The target is the N-terminal domain of an ATP synthase F1 delta/epsilon subunit protein from an Omnitrophica bacterium: MVNAGRVMRVLILSGREVRYKGEAYQAVLPGLDGEFSVLDFHQPFLYRLRKGIVKIKATEKGRESKVFPLKDGLAGFKGNSLLILS

The starting design is an 87-residue minibinder: MNFEAILKLLKEVENGDYDSAEIRSGGNSLILHLTNTKDKKKPTSKEMKLDFEDDEPLDKEDKEKISYFLEVILKQHFGMPVKIEEN

Predicted complex (target, then binder):
Amino acid sequence: MVNAGRVMRVLILSGREVRYKGEAYQAVLPGLDGEFSVLDFHQPFLYRLRKGIVKIKATEKGRESKVFPLKDGLAGFKGNSLLILS
Amino acid sequence: MNFEAILKLLKEVENGDYDSAEIRSGGNSLILHLTNTKDKKKPTSKEMKLDFEDDEPLDKEDKEKISYFLEVILKQHFGMPVKIEEN
């Protein structure tokens, strides 16, 4: 039995290509009004993303983030799931 | 891909009261047909058109990518069953 930390599910699609599918502690997204953070059980949203990078931190104490550059995109969060389309 | 147009369409879905969706191809566009069948006295429906006739007409691959995006977000974010109709 895994004592899971606080995570959300994340799916990042570029076209039909899965760029990331898994759990994450934090995602930092390039919103139109600046970067914003998403963690587990964030309030639902549907936002446009600008040119920038998405940073995915898999664990709370990990020091490395996976990065995903975007030119444009959409993010939706609901039901502890983050969906990024680009 | 015109994410602003997609977002505007999704905001209209969010603001409406629909429980199912159908996506079909229409020339240089995708058509989203939304229905609400839970009100048995007066079922409602609405069609929305995602028009891609800017400077670059969409090829079949681009339409399939956008259709897939709509399917994924309507199912995951909006919790709707989605039907894809092919001609």

The site lies mostly on the target's strands, where Leu13, Leu46, Leu74, Leu83 and Leu85 form a nonpolar surface. Around them are Arg48, Lys78 and Ser86, with Gly15, Arg16 and Asp72 in loops. Two binder helices cover this site. All structures here are computer models, and their effects on binding are predicted, not measured. Each variant is compared with the working design, the best one so far.

What does F3R do? Phe3, in the binder's first helix, rests against target Asp72, Gly73, Leu74, Leu85 and Ser86.

Prediction: The mutation is highly damaging. Arg3 still reaches Asp72, Gly73 and Leu74 but loses Leu85 and Ser86, and the second helix gives up contacts with target Gly15 and Ser86. A flexible, charged chain probably fills this spot less well than a flat ring.

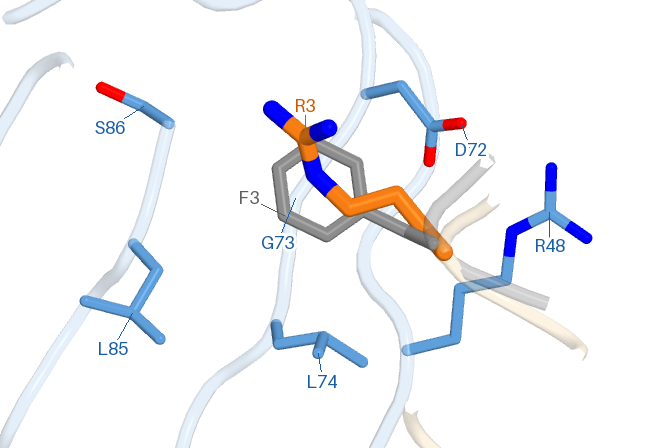
F3R near target Asp72, Leu74 and Leu85, with the old side chain gray, the new one orange and target residues blue. Throughout, dashed lines are the polar contacts of just the one model drawn; the text goes by what most predictions agree on, which may be fewer bonds.

How does Y68F fare? Tyr68, in the binder's second helix, lies against target Arg16, and the mutation removes its hydroxyl.

Prediction: The variant scores level with the working design and is not kept. Phe68 makes the same contact, which suggests that the hydroxyl adds little.

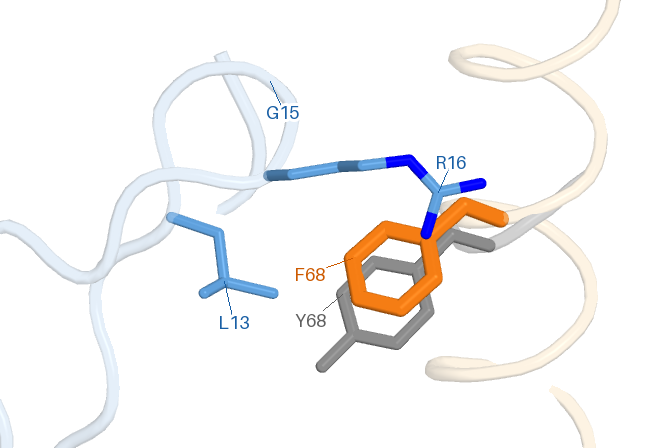
Y68F with target Leu13, Gly15 and Arg16.

What follows from I73E? Ile73, also in the second helix, sits among target Leu46, Leu83 and Leu85.

Prediction: This variant ranks far worse, and the model cannot place it on the target with confidence. Burying a carboxylate among leucines would strip away its water with no polar partner to compensate, a likely cause.

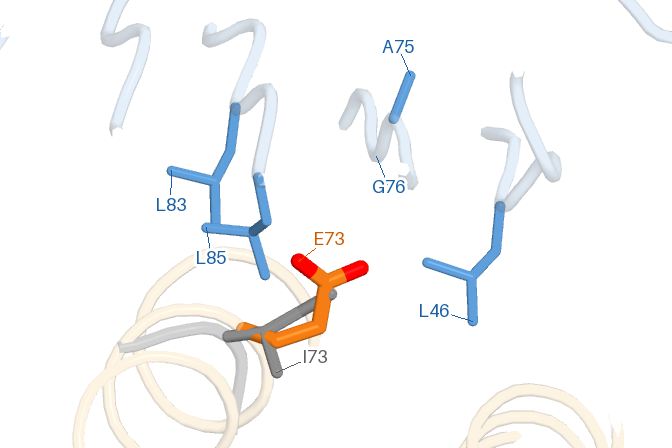
I73E, shown by superposition, with target Leu46, Leu83 and Leu85.

How does the interface respond to H77D? The binder's His77 contacts target Leu46, Gly76, Phe77 and Lys78.

Prediction: The change is very harmful, leaving no reliable bound arrangement. Although the target's lysine might seem a partner for an acid, the short aspartate probably cannot replace the packing of the histidine ring.

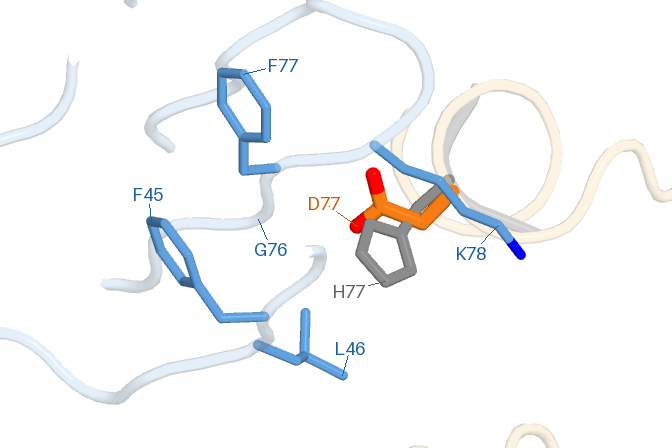
H77D, shown by superposition, with target Leu46, Phe77 and Lys78.

What about F3A? This reduces the binder's Phe3, with its contacts around target Leu74 and Leu85, to a methyl group.

Prediction: It comes out far behind, with no dependable placement on the target. Since arginine and alanine both fall so short, the position appears to need nonpolar bulk.

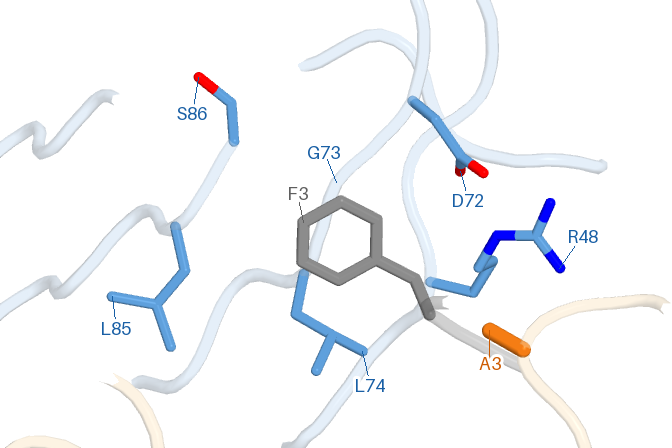
F3A, shown by superposition, with target Gly73, Leu74 and Leu85.

Where does L7H rank? Leu7, one turn along the binder's first helix, touches target Leu46, Arg48 and Leu74.

Prediction: The mutation is tolerated but brings no gain, so leucine stays. His7 keeps all three contacts and adds a hydrogen bond to the Leu46 backbone. However, binder Lys11 loses its own bond to that backbone, Glu4 loses a salt bridge to target Arg48, and His77 leaves Leu46. The gain and the losses may cancel.

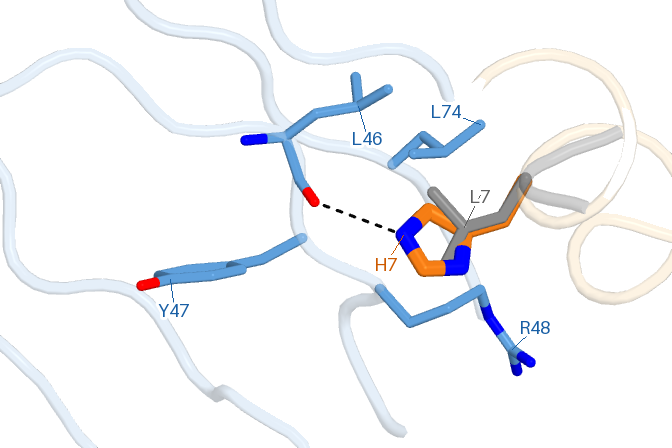
L7H with target Leu46, Arg48 and Leu74.

What is the effect of G16T? Gly16 lies in a binder loop and has no lasting contact with the target.

Prediction: The change is harmless, ranking about the same, and is not adopted. Thr16 also stays clear of the target, and the loop seems able to accept a branched side chain.

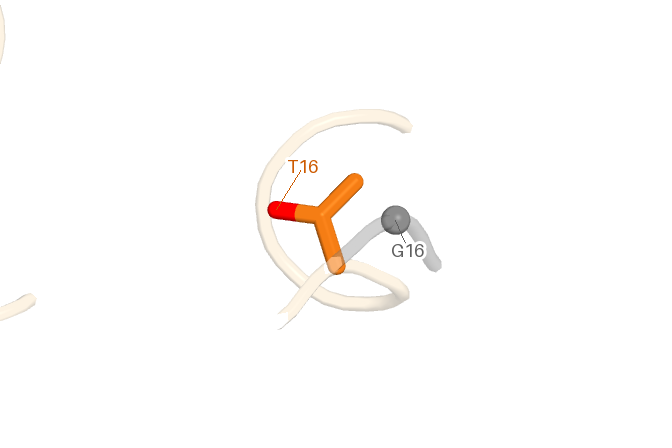
G16T, with no target residue close enough to draw.

And what of D51P? Asp51, in another binder loop, likewise has no lasting contact with the target.

Prediction: This variant scores above the working design and takes its place. Pro51 does not engage the target either, so contacts do not explain the gain. Proline restricts the backbone and might steady the loop, but that is conjecture.

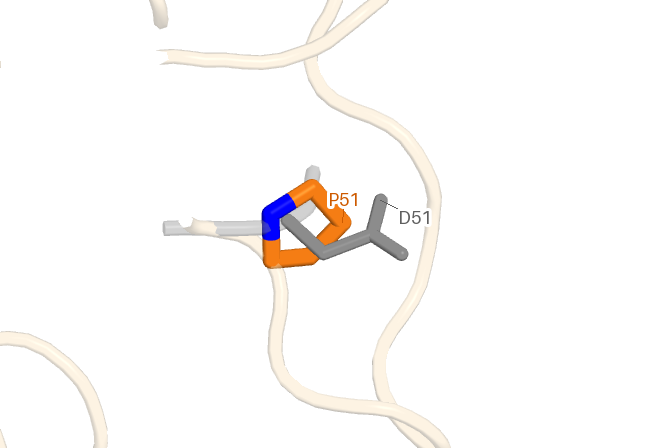
D51P, with no target residue close enough to draw.

How does F78L compare? Phe78, in the binder's second helix, leans on target Leu46.

Prediction: It ranks far worse. Leu78 has no consistent target contact, and the binder sits differently on the site. One lost contact seems too little to explain this, so the ring may also support the binder's own shape.

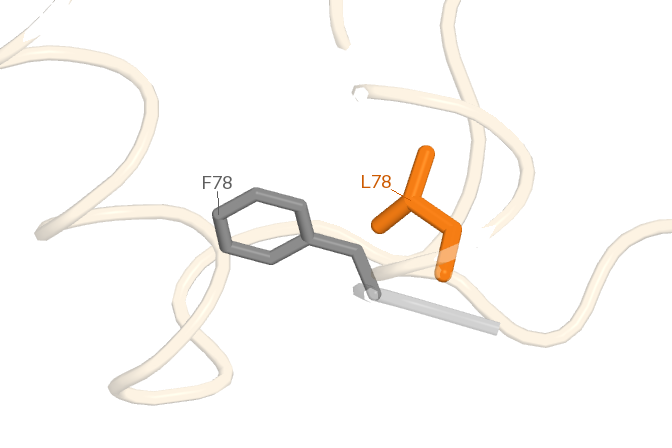
F78L, shown by superposition, with no target residue close enough to draw.

What happens with F69Q? Phe69, in the second helix, lies against target Gly15, Leu85 and Ser86.

Prediction: The mutation is advantageous and joins D51P in the working design. Gln69 contacts Leu13, Gly15 and Leu85, and forms hydrogen bonds to the backbone of Gly15 and Ser86. Binder Glu64 gains a salt bridge to target Arg16 and Tyr68 reaches Leu13, while Leu7 loses Leu74. The amide probably suits this spot because it satisfies backbone groups that a phenyl ring can only cover.

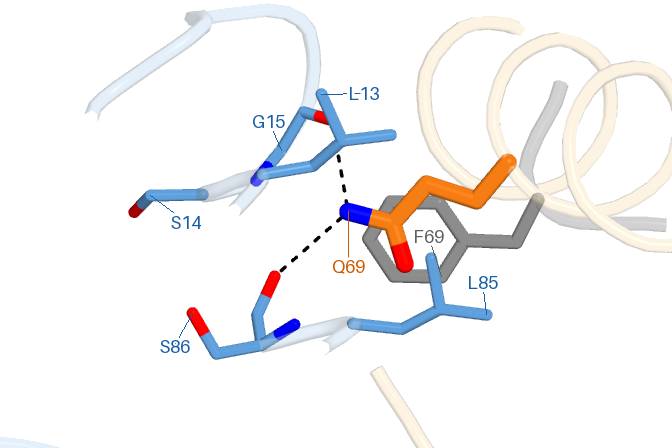
F69Q with target Leu13, Gly15, Leu85 and Ser86.

What does Q69A do in turn? It trims the binder's Gln69, which touches target Leu13 and Leu85 and bonds to the Gly15 and Ser86 backbone.

Prediction: The variant comes out behind, so glutamine stays. Ala69 only grazes Leu85, and both hydrogen bonds disappear. In the first helix, Leu7 regains target Leu74, but Ile6 and Leu10 lose it and Phe3 loses Arg48. This suggests that glutamine's advantage comes from its reach and its amide, beyond simply removing the ring.

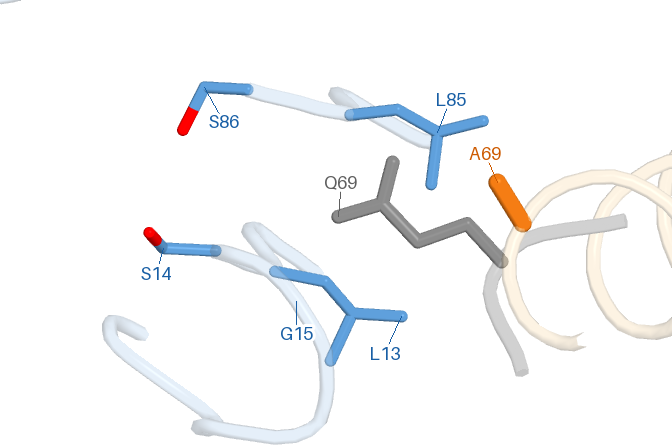
Q69A with target Leu13, Gly15, Leu85 and Ser86.

How does L7M turn out? In the current working design, binder Leu7 touches target Leu46 and Arg48.

Prediction: The ranking hardly moves, and leucine is retained. Met7 keeps Leu46 and trades Arg48 for Tyr47 and Leu74. With histidine also tolerated, this position seems to accept varied side chains of moderate size.

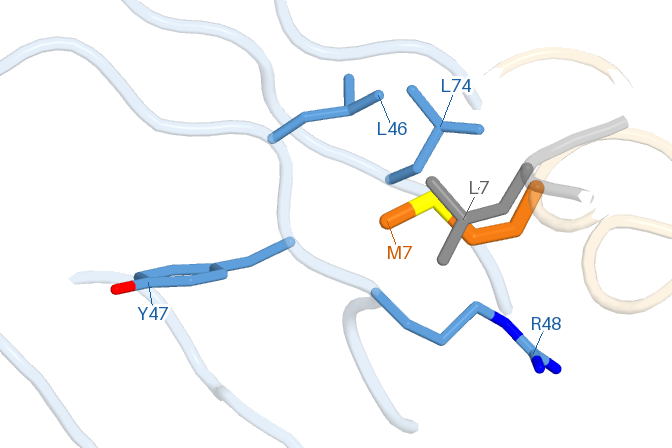
L7M with target Leu46, Tyr47, Arg48 and Leu74.

What comes of F78Y? The binder's Phe78 now only brushes target Leu46, and the mutation adds a hydroxyl to its ring.

Prediction: It is tolerated, scoring about the same, and is not carried forward. Tyr78 meets Leu46 just as lightly, while target Leu74 exchanges binder Leu10 for Leu7. Set beside the leucine variant, this points to a need for an aromatic ring, though target contacts do not show why.

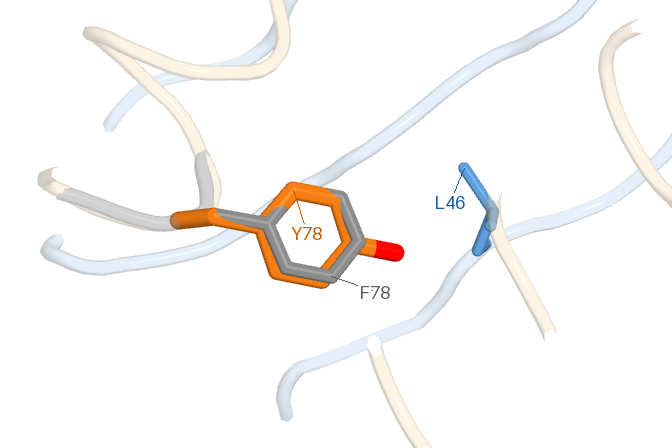
F78Y with target Leu46.

Where does H77E land? Binder His77 currently rests on target Gly76, Phe77 and Lys78, and glutamate reaches further than the aspartate tried earlier.

Prediction: The variant scores far below the working design. Glu77 makes only glancing contact with Lys78 and Ser81, and binder Leu10 loses target Leu74. Both acids fare badly, so ring packing or the absence of negative charge probably matters more than pairing with the lysine.

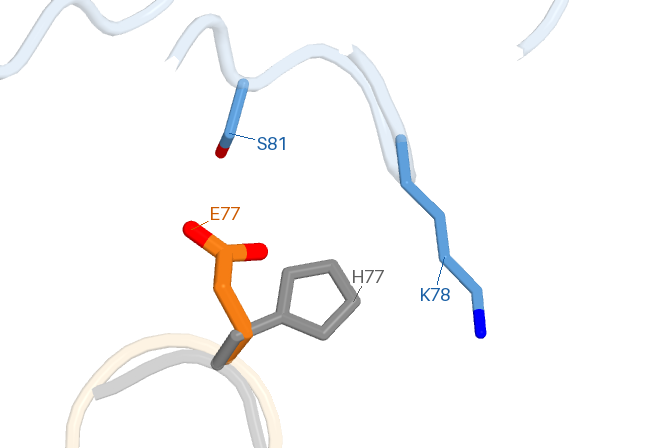
H77E, shown by superposition, with target Lys78 and Ser81.

What does L10F bring? Leu10, in the binder's first helix, contacts target Leu46 and Leu74.

Prediction: The mutation is harmful. Phe10 keeps only Leu74. Binder Phe3 and Ile6 both lose that leucine, while Leu7 gains it and lets go of Arg48. The larger ring may crowd its neighbors and disturb the fit of the helix.

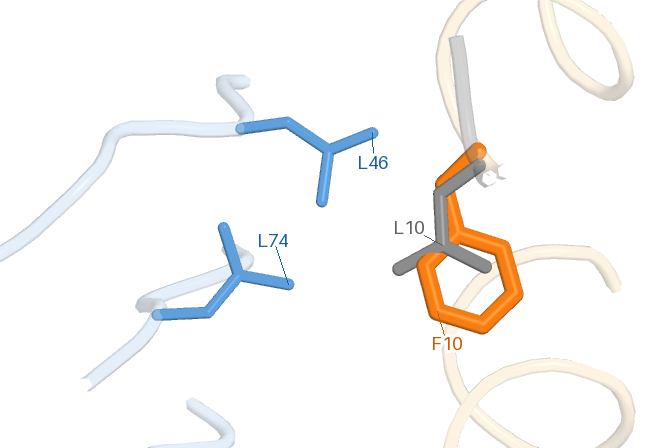
L10F with target Leu46 and Leu74.

How does Q76R perform? Gln76, in the binder's second helix, lightly touches target Leu11, Ser81, Leu82 and Leu83.

Prediction: It comes out about even and is not adopted. Arg76 settles against Leu11 but brings its positive charge near target Lys21. Binder Leu7 gains Leu74, and Gln69 loses Leu13. Better packing may be offset by repulsion.

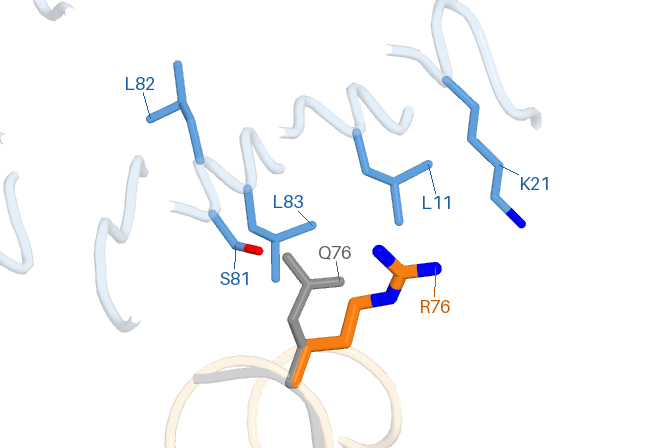
Q76R with target Leu11, Lys21 and Leu83.

The best design overall is D51P+F69Q, which ranks far better than the start in the prediction and has a confidently modelled interface: MNFEAILKLLKEVENGDYDSAEIRSGGNSLILHLTNTKDKKKPTSKEMKLPFEDDEPLDKEDKEKISYQLEVILKQHFGMPVKIEEN

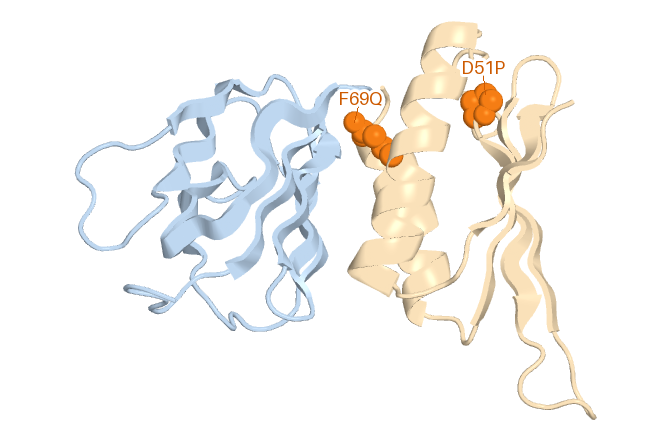
The final complex, with the target pale blue, the binder pale orange and the side chains changed by D51P+F69Q as orange spheres.

For this target, the predictions favor nonpolar coverage of the leucine surface. Binder Phe3 supplies a large ring by target Leu74 and Leu85, and Ile73 a hydrophobic side chain against Leu83 and Leu85. Leucine is preferred to phenylalanine at binder position 10. Binder Ile6 and Val72 add to this coverage but were not varied.

Beside that surface, the predictions favor binder Gln69, bonding to the target backbone at Gly15 and Ser86, and His77, lying over target Gly76 to Lys78. Away from close target contact, they favor an aromatic ring at binder position 78 and proline at 51. Binder positions 7, 16, 68 and 76 accept the substitutions tried, without gain.

The changes predicted to cost most are arginine or alanine at binder position 3, an acid at 73 or 77, and leucine at 78. Alanine at 69 and phenylalanine at 10 carry smaller predicted penalties and are also best avoided.